# Mutating a minibinder against a Treponema LuxR-family regulatory protein

The target is a LuxR-family regulatory protein from Treponema, possibly a single domain of it.

Target sequence: MLNNSEWEEIKIDLISLYNKKNNSSSEEIENQLLKLLVNNNKIEKLDEKLPAIQIKYILSDREIEVIKKLIDGRTNLEISESLAISISTVKKHIYNIFNKTGVSSRTQLLNLVYNIQLD

Starting binder: SISPEEFFFQLIEKAREAIFSGDFKEFERLLEYADNVVKANINEARELFAAYVNGEIPLEELKRLAQ

The two are predicted to dock like this:
């Protein structure tokens, strides 16, 4: 699954992120961490997992649209452009998603989607 | 047991915490232990890492127990 070659590349990327943390926004760092997860993990059965999460956490259709973009590694700006809504509205949706699901980061959200049990 | 994919999610979350806190000692030890877990590729090492992630053991105990 995660082999030594893949790990070495990820390790280099993590070291780079640590070294540039003082010169990068927290959003930029968060998005790069999410891209590491997305690029190195495949979420199987997403067509089943998203409805399951929507039902379990009582998420709106709009919130599910935002989750799709988040787990695809898109920035707030990219989400706002894709959905034709303001960045502030995107941030509000993300805040509500985090509160409803009990996660505190995009990486936790991705993990939640990855591990949701399907009945 | 803890899958390699679950280990990777846990690793990234702990790395995120260390990056935002600026704790270089924590960050360095995290990568060192993760390197050992990947190279060993055994369930016991991943379960020990999960215990650290869940706050059941501190980082310094992780190194001792992995030996």
């Amino acid at each position: 699954m995660l082999n030594n070659s893949e790990w070495e590349e990820i390790k280099i990327d993590l070291i780079s992120l640590y070294n540039k943390k003082n010169n990068s926004s927290s959003e930029e760092i968060e998005n790069q961490l999410l891209k590491l997860l997305v690029n190195n993990n495949k979420i199987e059965k997403l067509d089943e997992k998203l409805p399951a999460i929507q039902i379990k956490y009582i998420l709106s259709d709009r919130e599910i649209e935002v989750i799709k973009k988040l787990i695809d590694g898109r920035t707030n700006l990219e989400i706002s452009e894709s959905l034709a809504i303001s960045i502030s509205t995107v941030k509000k949706h993300i805040y509500n998603i985090f509160n409803k699901t009990g996660v505190s980061s995009r990486t936790q959200l991705l993990n939640l989607v990855y591990n949701i049990q399907l009945d | 047991s803890i899958s390699p994919e679950e280990f990777f999610f846990q690793l990234i979350e702990k790395a995120r915490e260390a990056i935002f806190s600026g704790d270089f000692k924590e960050f360095e030890r995290l990568l060192e232990y993760a390197d050992n877990v990947v190279k060993a590729n055994i369930n016991e090492a991943r379960e020990l890492f999960a215990a650290y992630v869940n706050g059941e053991i501190p980082l310094e105990e992780l190194k001792r127990l992995a030996q």

Every structure and outcome here is a model prediction, and none comes from an experiment.

## Design 1: D35->L

Looking at D35->L, the predicted binding verdict is strongly unfavorable. In the starting binder, D35 on helix 2 hydrogen-bonds to target W7 and forms a salt bridge with target K11, despite the nearby negative charge of target E8. Leucine can make neither bond, which plausibly explains the loss, but the model cannot place this variant reliably, so its contacts are unknown. The starting binder remains the incumbent.

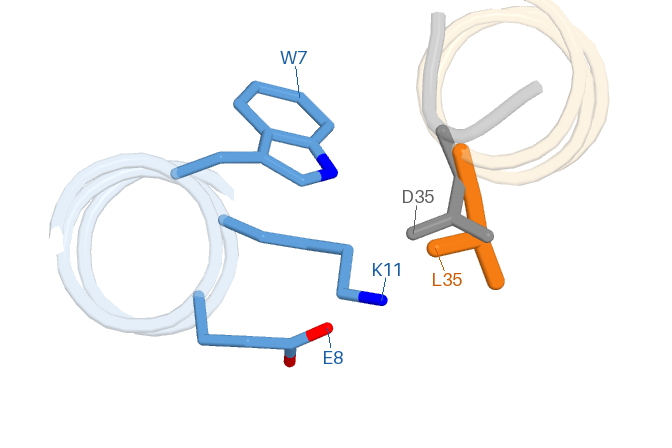
D35->L is overlaid on the earlier pose, with the old side chain gray, the new one orange, and target W7, E8 and K11 blue. Only one of the repeated predictions is pictured each time, with dashes for its possible hydrogen bonds; a bond that most other predictions lack is treated as absent in the text.

## Design 2: A18->I and D35->E

The model says A18->I with D35->E strengthens the interface with the target. E35 keeps the bonds to target W7 and K11, remains near target E8, and now also rests against the tryptophan, plausibly through its extra methylene. Position 18 on helix 1 only grazes target Y18 before and after. Elsewhere, binder V38 gains target L2, while binder I12 loses target L14. Neither mutation is tested alone, and both enter the new incumbent.

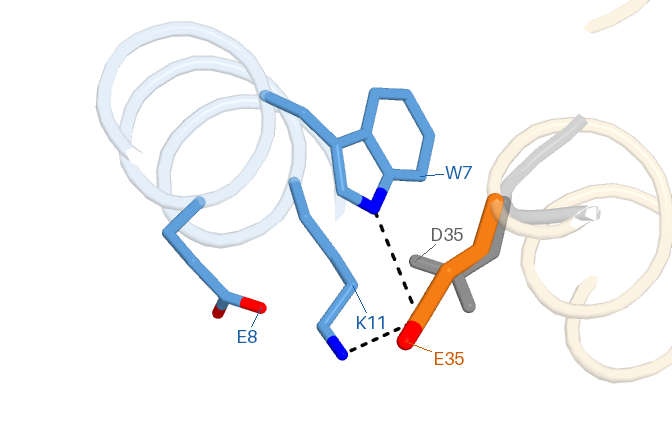
D35->E is shown with target W7, E8 and K11.

## Design 3: I2->V and N36->A

Predicted binding to the target, given I2->V and N36->A, stays about level. Binder position 2 lies in a loop and position 36 on helix 2. Neither keeps a lasting contact with the target before or after, so the smaller side chains appear to cost little. The incumbent stands.

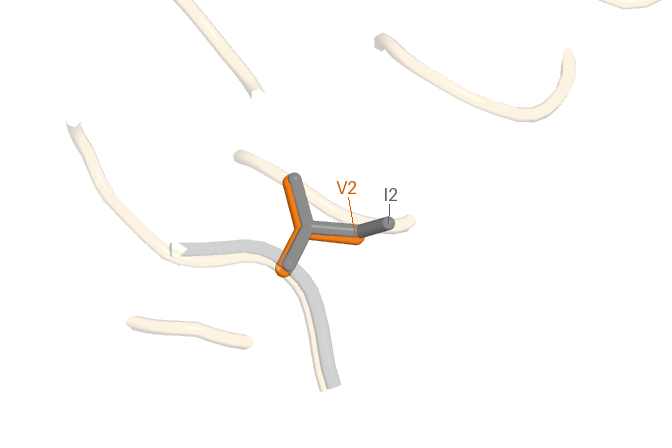
I2->V is shown, with no target residue close enough to draw.

## Design 4: N36->A

For N36->A alone, the computed binding verdict is neutral. Although it follows binder E35, position 36 does not engage the target as asparagine or alanine. Successive helical residues point about 100 degrees apart, so neighbors can have very different roles. The mutation is not kept.

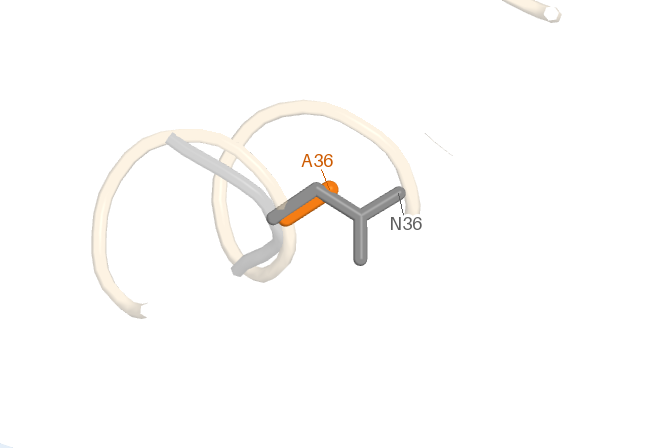
N36->A appears without any nearby target residue.

## Design 5: R16->L and E35->D

The model says R16->L with E35->D weakens the interface. R16 on binder helix 1 forms a salt bridge with target E30 and lies against target L33 and S105. Leucine still touches E30 and L33 but gives up the charge pairing and the serine. Binder E13 also loses its hydrogen bonds to target T107 and Q108.

D35 retains the kinds of contact that E35 makes, so suspicion falls on position 16, although the pair does not isolate it. The incumbent is unchanged.

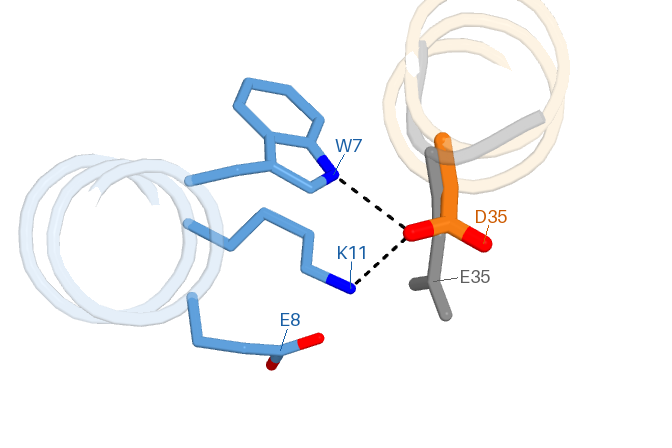
E35->D is shown beside target W7, E8 and K11.

## Design 6: L31->I

Given L31->I, modelled binding holds roughly steady. L31 on binder helix 2 meets target L14 and I15. Isoleucine keeps L14 and exchanges I15 for target W7 and K11. The two equally sized hydrophobic side chains seem to offer comparable packing, and the incumbent keeps leucine.

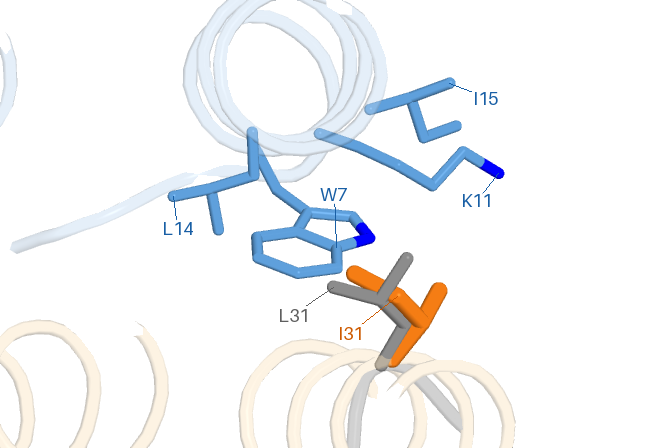
L31->I is shown among target W7, K11, L14 and I15.

## Design 7: I12->L and D23->L

Looking at I12->L and D23->L, the predicted verdict is unfavorable. On binder helix 1, L12 keeps target L36 and L37 but trades target L33 for L14. Binder F9 shifts from target L110 and Y114 to T107 and Q108, and binder E13 loses its hydrogen bond to Q108. Binder loop position 23 only brushes target Y18 either way.

Altered branching at 12 may disturb the fit, or leucine may suit the loop less well than aspartate. Neither mutation is kept.

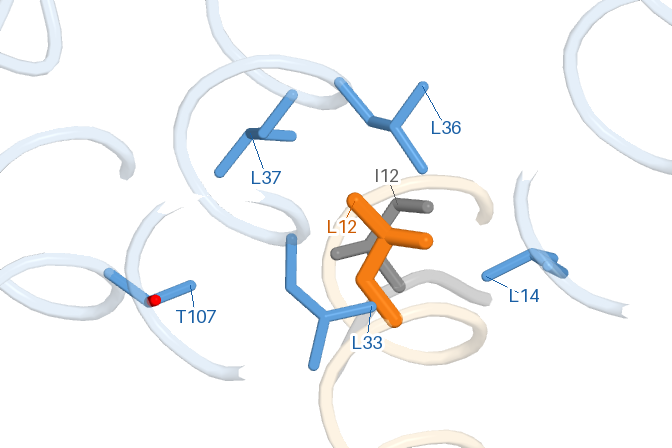
I12->L is shown with target L14, L33, L36, L37 and T107.

## Design 8: F8->I and I57->V

According to the model, F8->I with I57->V strengthens the interface. On binder helix 1, the smaller I8 keeps target L2, N40 and N41 while releasing target I10, L36 and L37. Binder L11 and A15 now reach target L14, and binder F9 leaves target L110 and Y114 for Q108.

Removing the ring may let the helix settle differently. Binder loop position 57 has no persistent target contact in either form, but an indirect contribution remains possible. Both mutations join the incumbent.

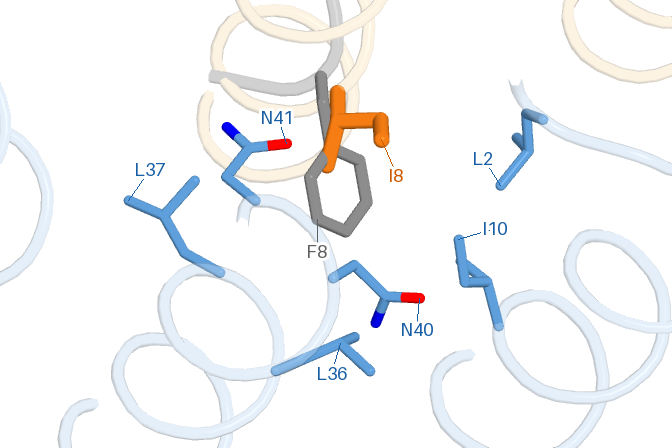
F8->I is shown with target L2, I10, L36, L37, N40 and N41.

## Design 9: R16->H

Predicted binding, given R16->H, drops. Histidine still lies against target E30 and L33 but loses the salt bridge to E30 and the contact with target S105. Binder I19 and F20 also lose target L17 and E30, respectively. Histidine is shorter than arginine and mostly uncharged at neutral pH, suggesting that reach, charge or both matter here. The incumbent keeps R16.

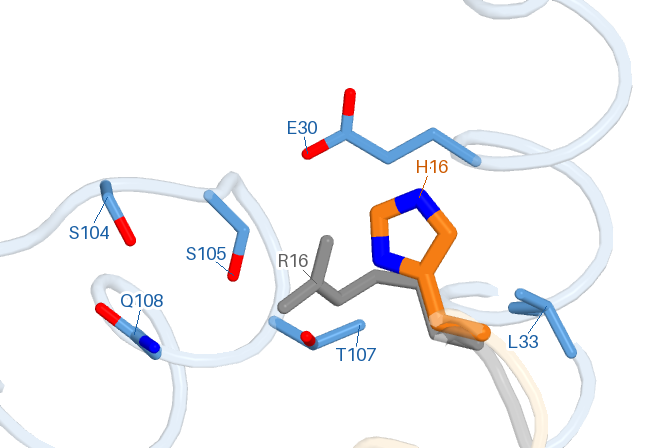
R16->H is shown with target E30, L33, S104, S105, T107 and Q108.

## Design 10: E5->R and F27->W

For E5->R with F27->W, the computed binding verdict is unfavorable. E5 on binder helix 1 touches target N41 and shares a backbone hydrogen bond with it, whereas arginine lies against target Y114. On binder helix 2, the bulkier W27 keeps target L14 and Y18 but loses I15. The hydrogen bond from binder E35 to target W7 also disappears. Either mutation could be responsible, and the incumbent stands.

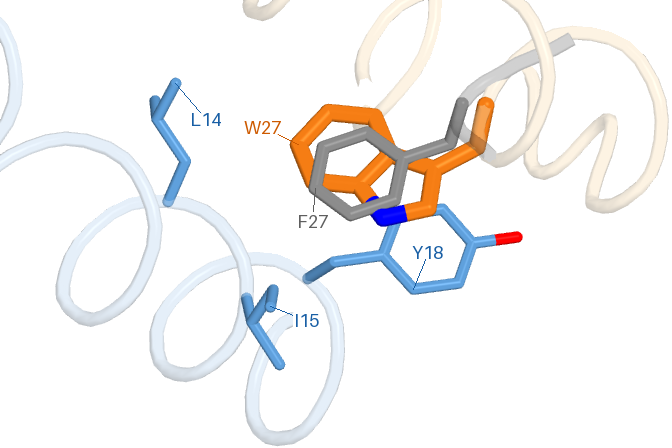
F27->W is shown against target L14, I15 and Y18.

## Design 11: I42->S

The model says I42->S strengthens the interface. This binder loop position has no lasting target contact as either residue, so the contacts do not explain the gain. A small polar side chain may suit the loop better, though that is conjecture. S42 enters the incumbent.

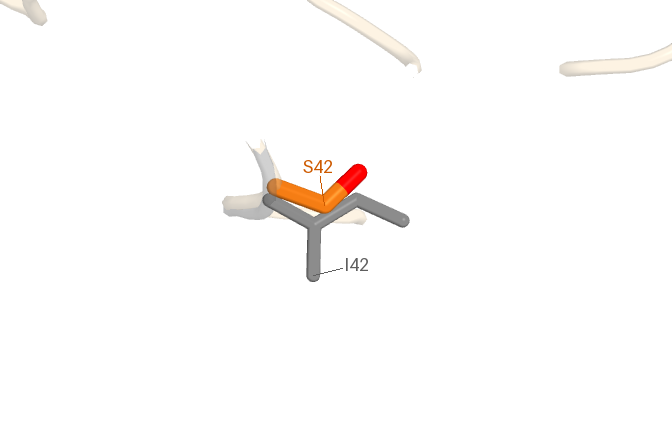
I42->S is shown, with no target residue within drawing range.

## Design 12: R29->K and N36->A

With R29->K and N36->A, expected binding stays about level. Both sit on binder helix 2 without consistently touching the target, before or after, and lysine preserves the positive charge at 29. Neither is carried forward.

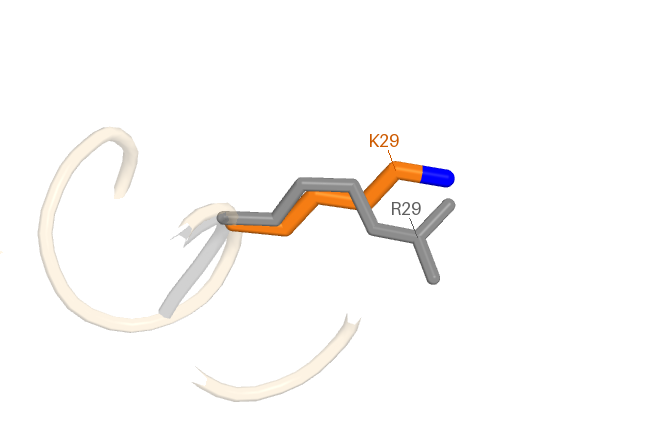
R29->K appears with no target residue near enough to include.

## Design 13: I2->V and N36->A

Looking at I2->V and N36->A on the current incumbent, the predicted verdict is neutral, as in design 3. Neither position engages the target. Binder E35 loses its hydrogen bond to target W7 without evident cost, which cautions against blaming that bond alone in other designs. The incumbent holds.

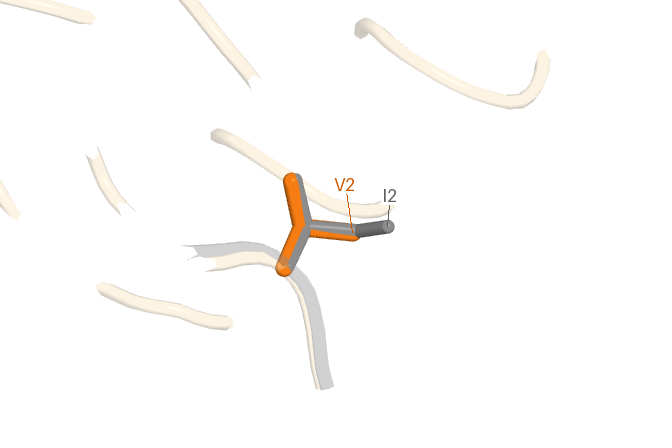
I2->V is shown without target residues, as none lies close enough.

## Design 14: R16->K and F20->S

The model says R16->K with F20->S greatly weakens the interface. In this incumbent, R16 rests against target E30, L33 and S105. Lysine keeps L33, forms a salt bridge with E30 and hydrogen-bonds to S105, so it looks like a reasonable substitute.

Farther along binder helix 1, F20 covers target S26, I29 and E30, and serine gives up that whole patch. Losing the ring is the likelier cause, although it is not tested alone. Both mutations are dropped.

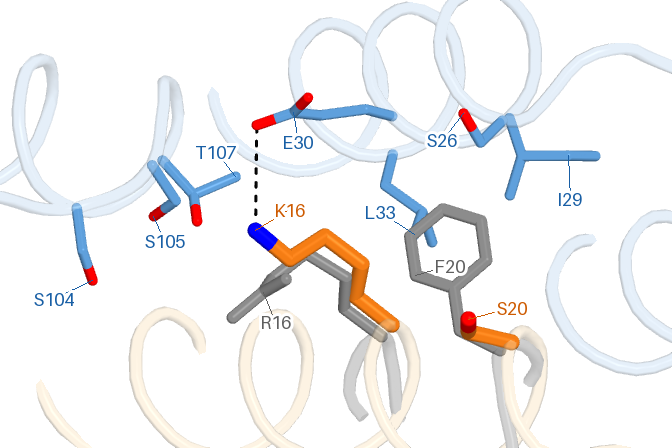
R16->K and F20->S are shown with target S26, I29, E30, L33, S104, S105 and T107.

## Design 15: E5->L

Computed binding, given E5->L, drops sharply. Leucine still touches target N41 and adds target I43 and Y114, but the backbone hydrogen bond to N41 is gone. Binder L11 loses target L14, and binder F20 loses target E30. Arginine at position 5 also loses that bond and reaches Y114, so glutamate may support a helix placement that neither replacement preserves. The incumbent keeps E5.

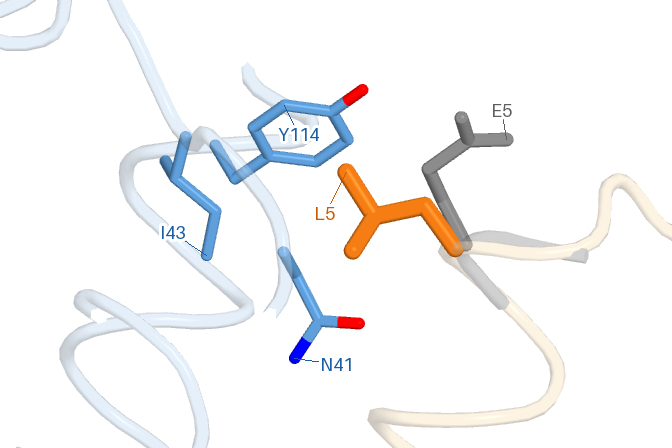
E5->L is shown with target N41, I43 and Y114.

## Design 16: F27->Y

For F27->Y, the predicted binding verdict is strongly unfavorable. Tyrosine keeps target L14 and Y18 and adds a hydrogen bond to the L14 backbone, but loses target I15. Binder A15 parts from target L14, and binder E35 no longer hydrogen-bonds to target W7. The same losses accompany tryptophan in design 10, suggesting that this site poorly accommodates rings bulkier than phenylalanine. F27 stays.

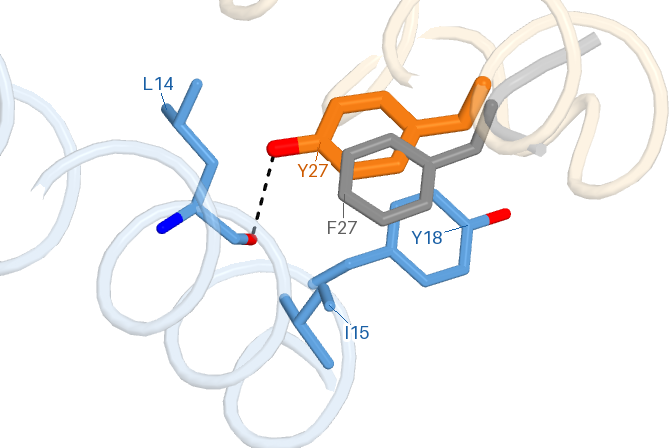
F27->Y is shown against target L14, I15 and Y18.

## Design 17: R29->K

The model says R29->K leaves the interface intact. Neither arginine nor lysine holds a target contact from this helix 2 position, and the charge is conserved, consistent with design 12. The incumbent is retained.

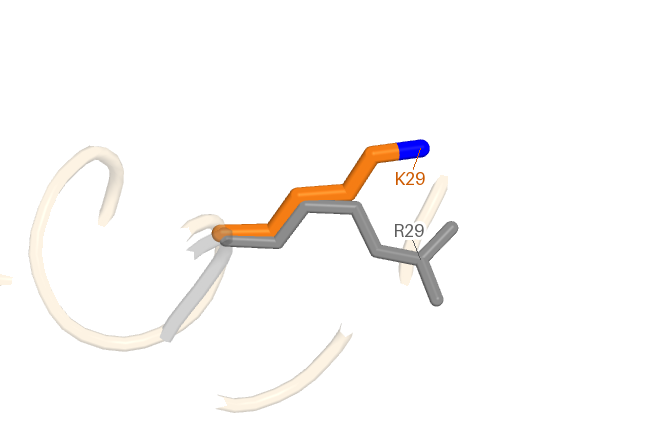
R29->K is shown, with no target residue close enough to appear.

## The resulting binder

The best overall is design 11, which carries F8->I, A18->I, D35->E, I42->S and I57->V. It is predicted to bind far better than the starting binder, with a confidently modelled interface.

Final sequence: SISPEEFIFQLIEKAREIIFSGDFKEFERLLEYAENVVKANSNEARELFAAYVNGEVPLEELKRLAQ

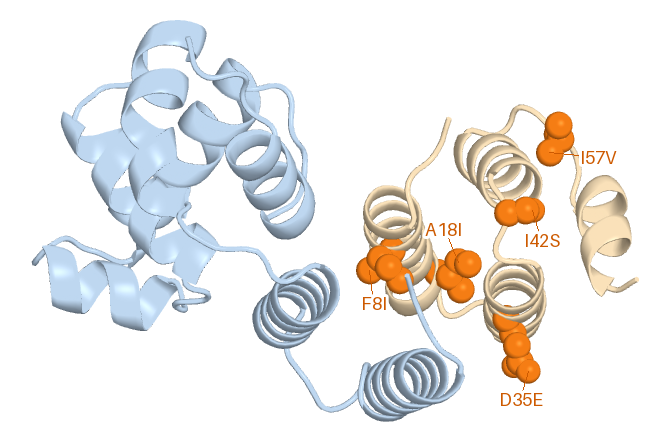
The whole final complex shows the target in pale blue, the binder in pale orange, and side chains changed from the start as orange spheres.

## What this target wants from a binder

The predictions favor a hydrophobic face across helices 1 and 2. Binder I12 meets target L33, L36 and L37, binder F20 covers target S26, I29 and E30, and binder F27 fits target L14, I15 and Y18. Phenylalanine is favored at 27 and probably at 20. Isoleucine at 8 and 12 has support only from paired mutations, while position 31 accepts leucine or isoleucine.

Around that face, they favor charged binder residues: glutamate at 5 beside target N41, E13 bonding to target S105, T107 and Q108, a long positive side chain at 16 near target E30, and an acid at 35 facing target W7 and K11. Outside the interface, serine is favored at binder position 42, while the mutations tried at 2, 29 and 36 make little difference.

The predictions argue against leucine at binder position 5 or 35, histidine and probably leucine at 16, a larger ring at 27, and probably serine at 20. Extra contacts, as with binder L5 or Y27, can accompany much weaker predicted binding, so each gain needs weighing against what the rest of the interface loses.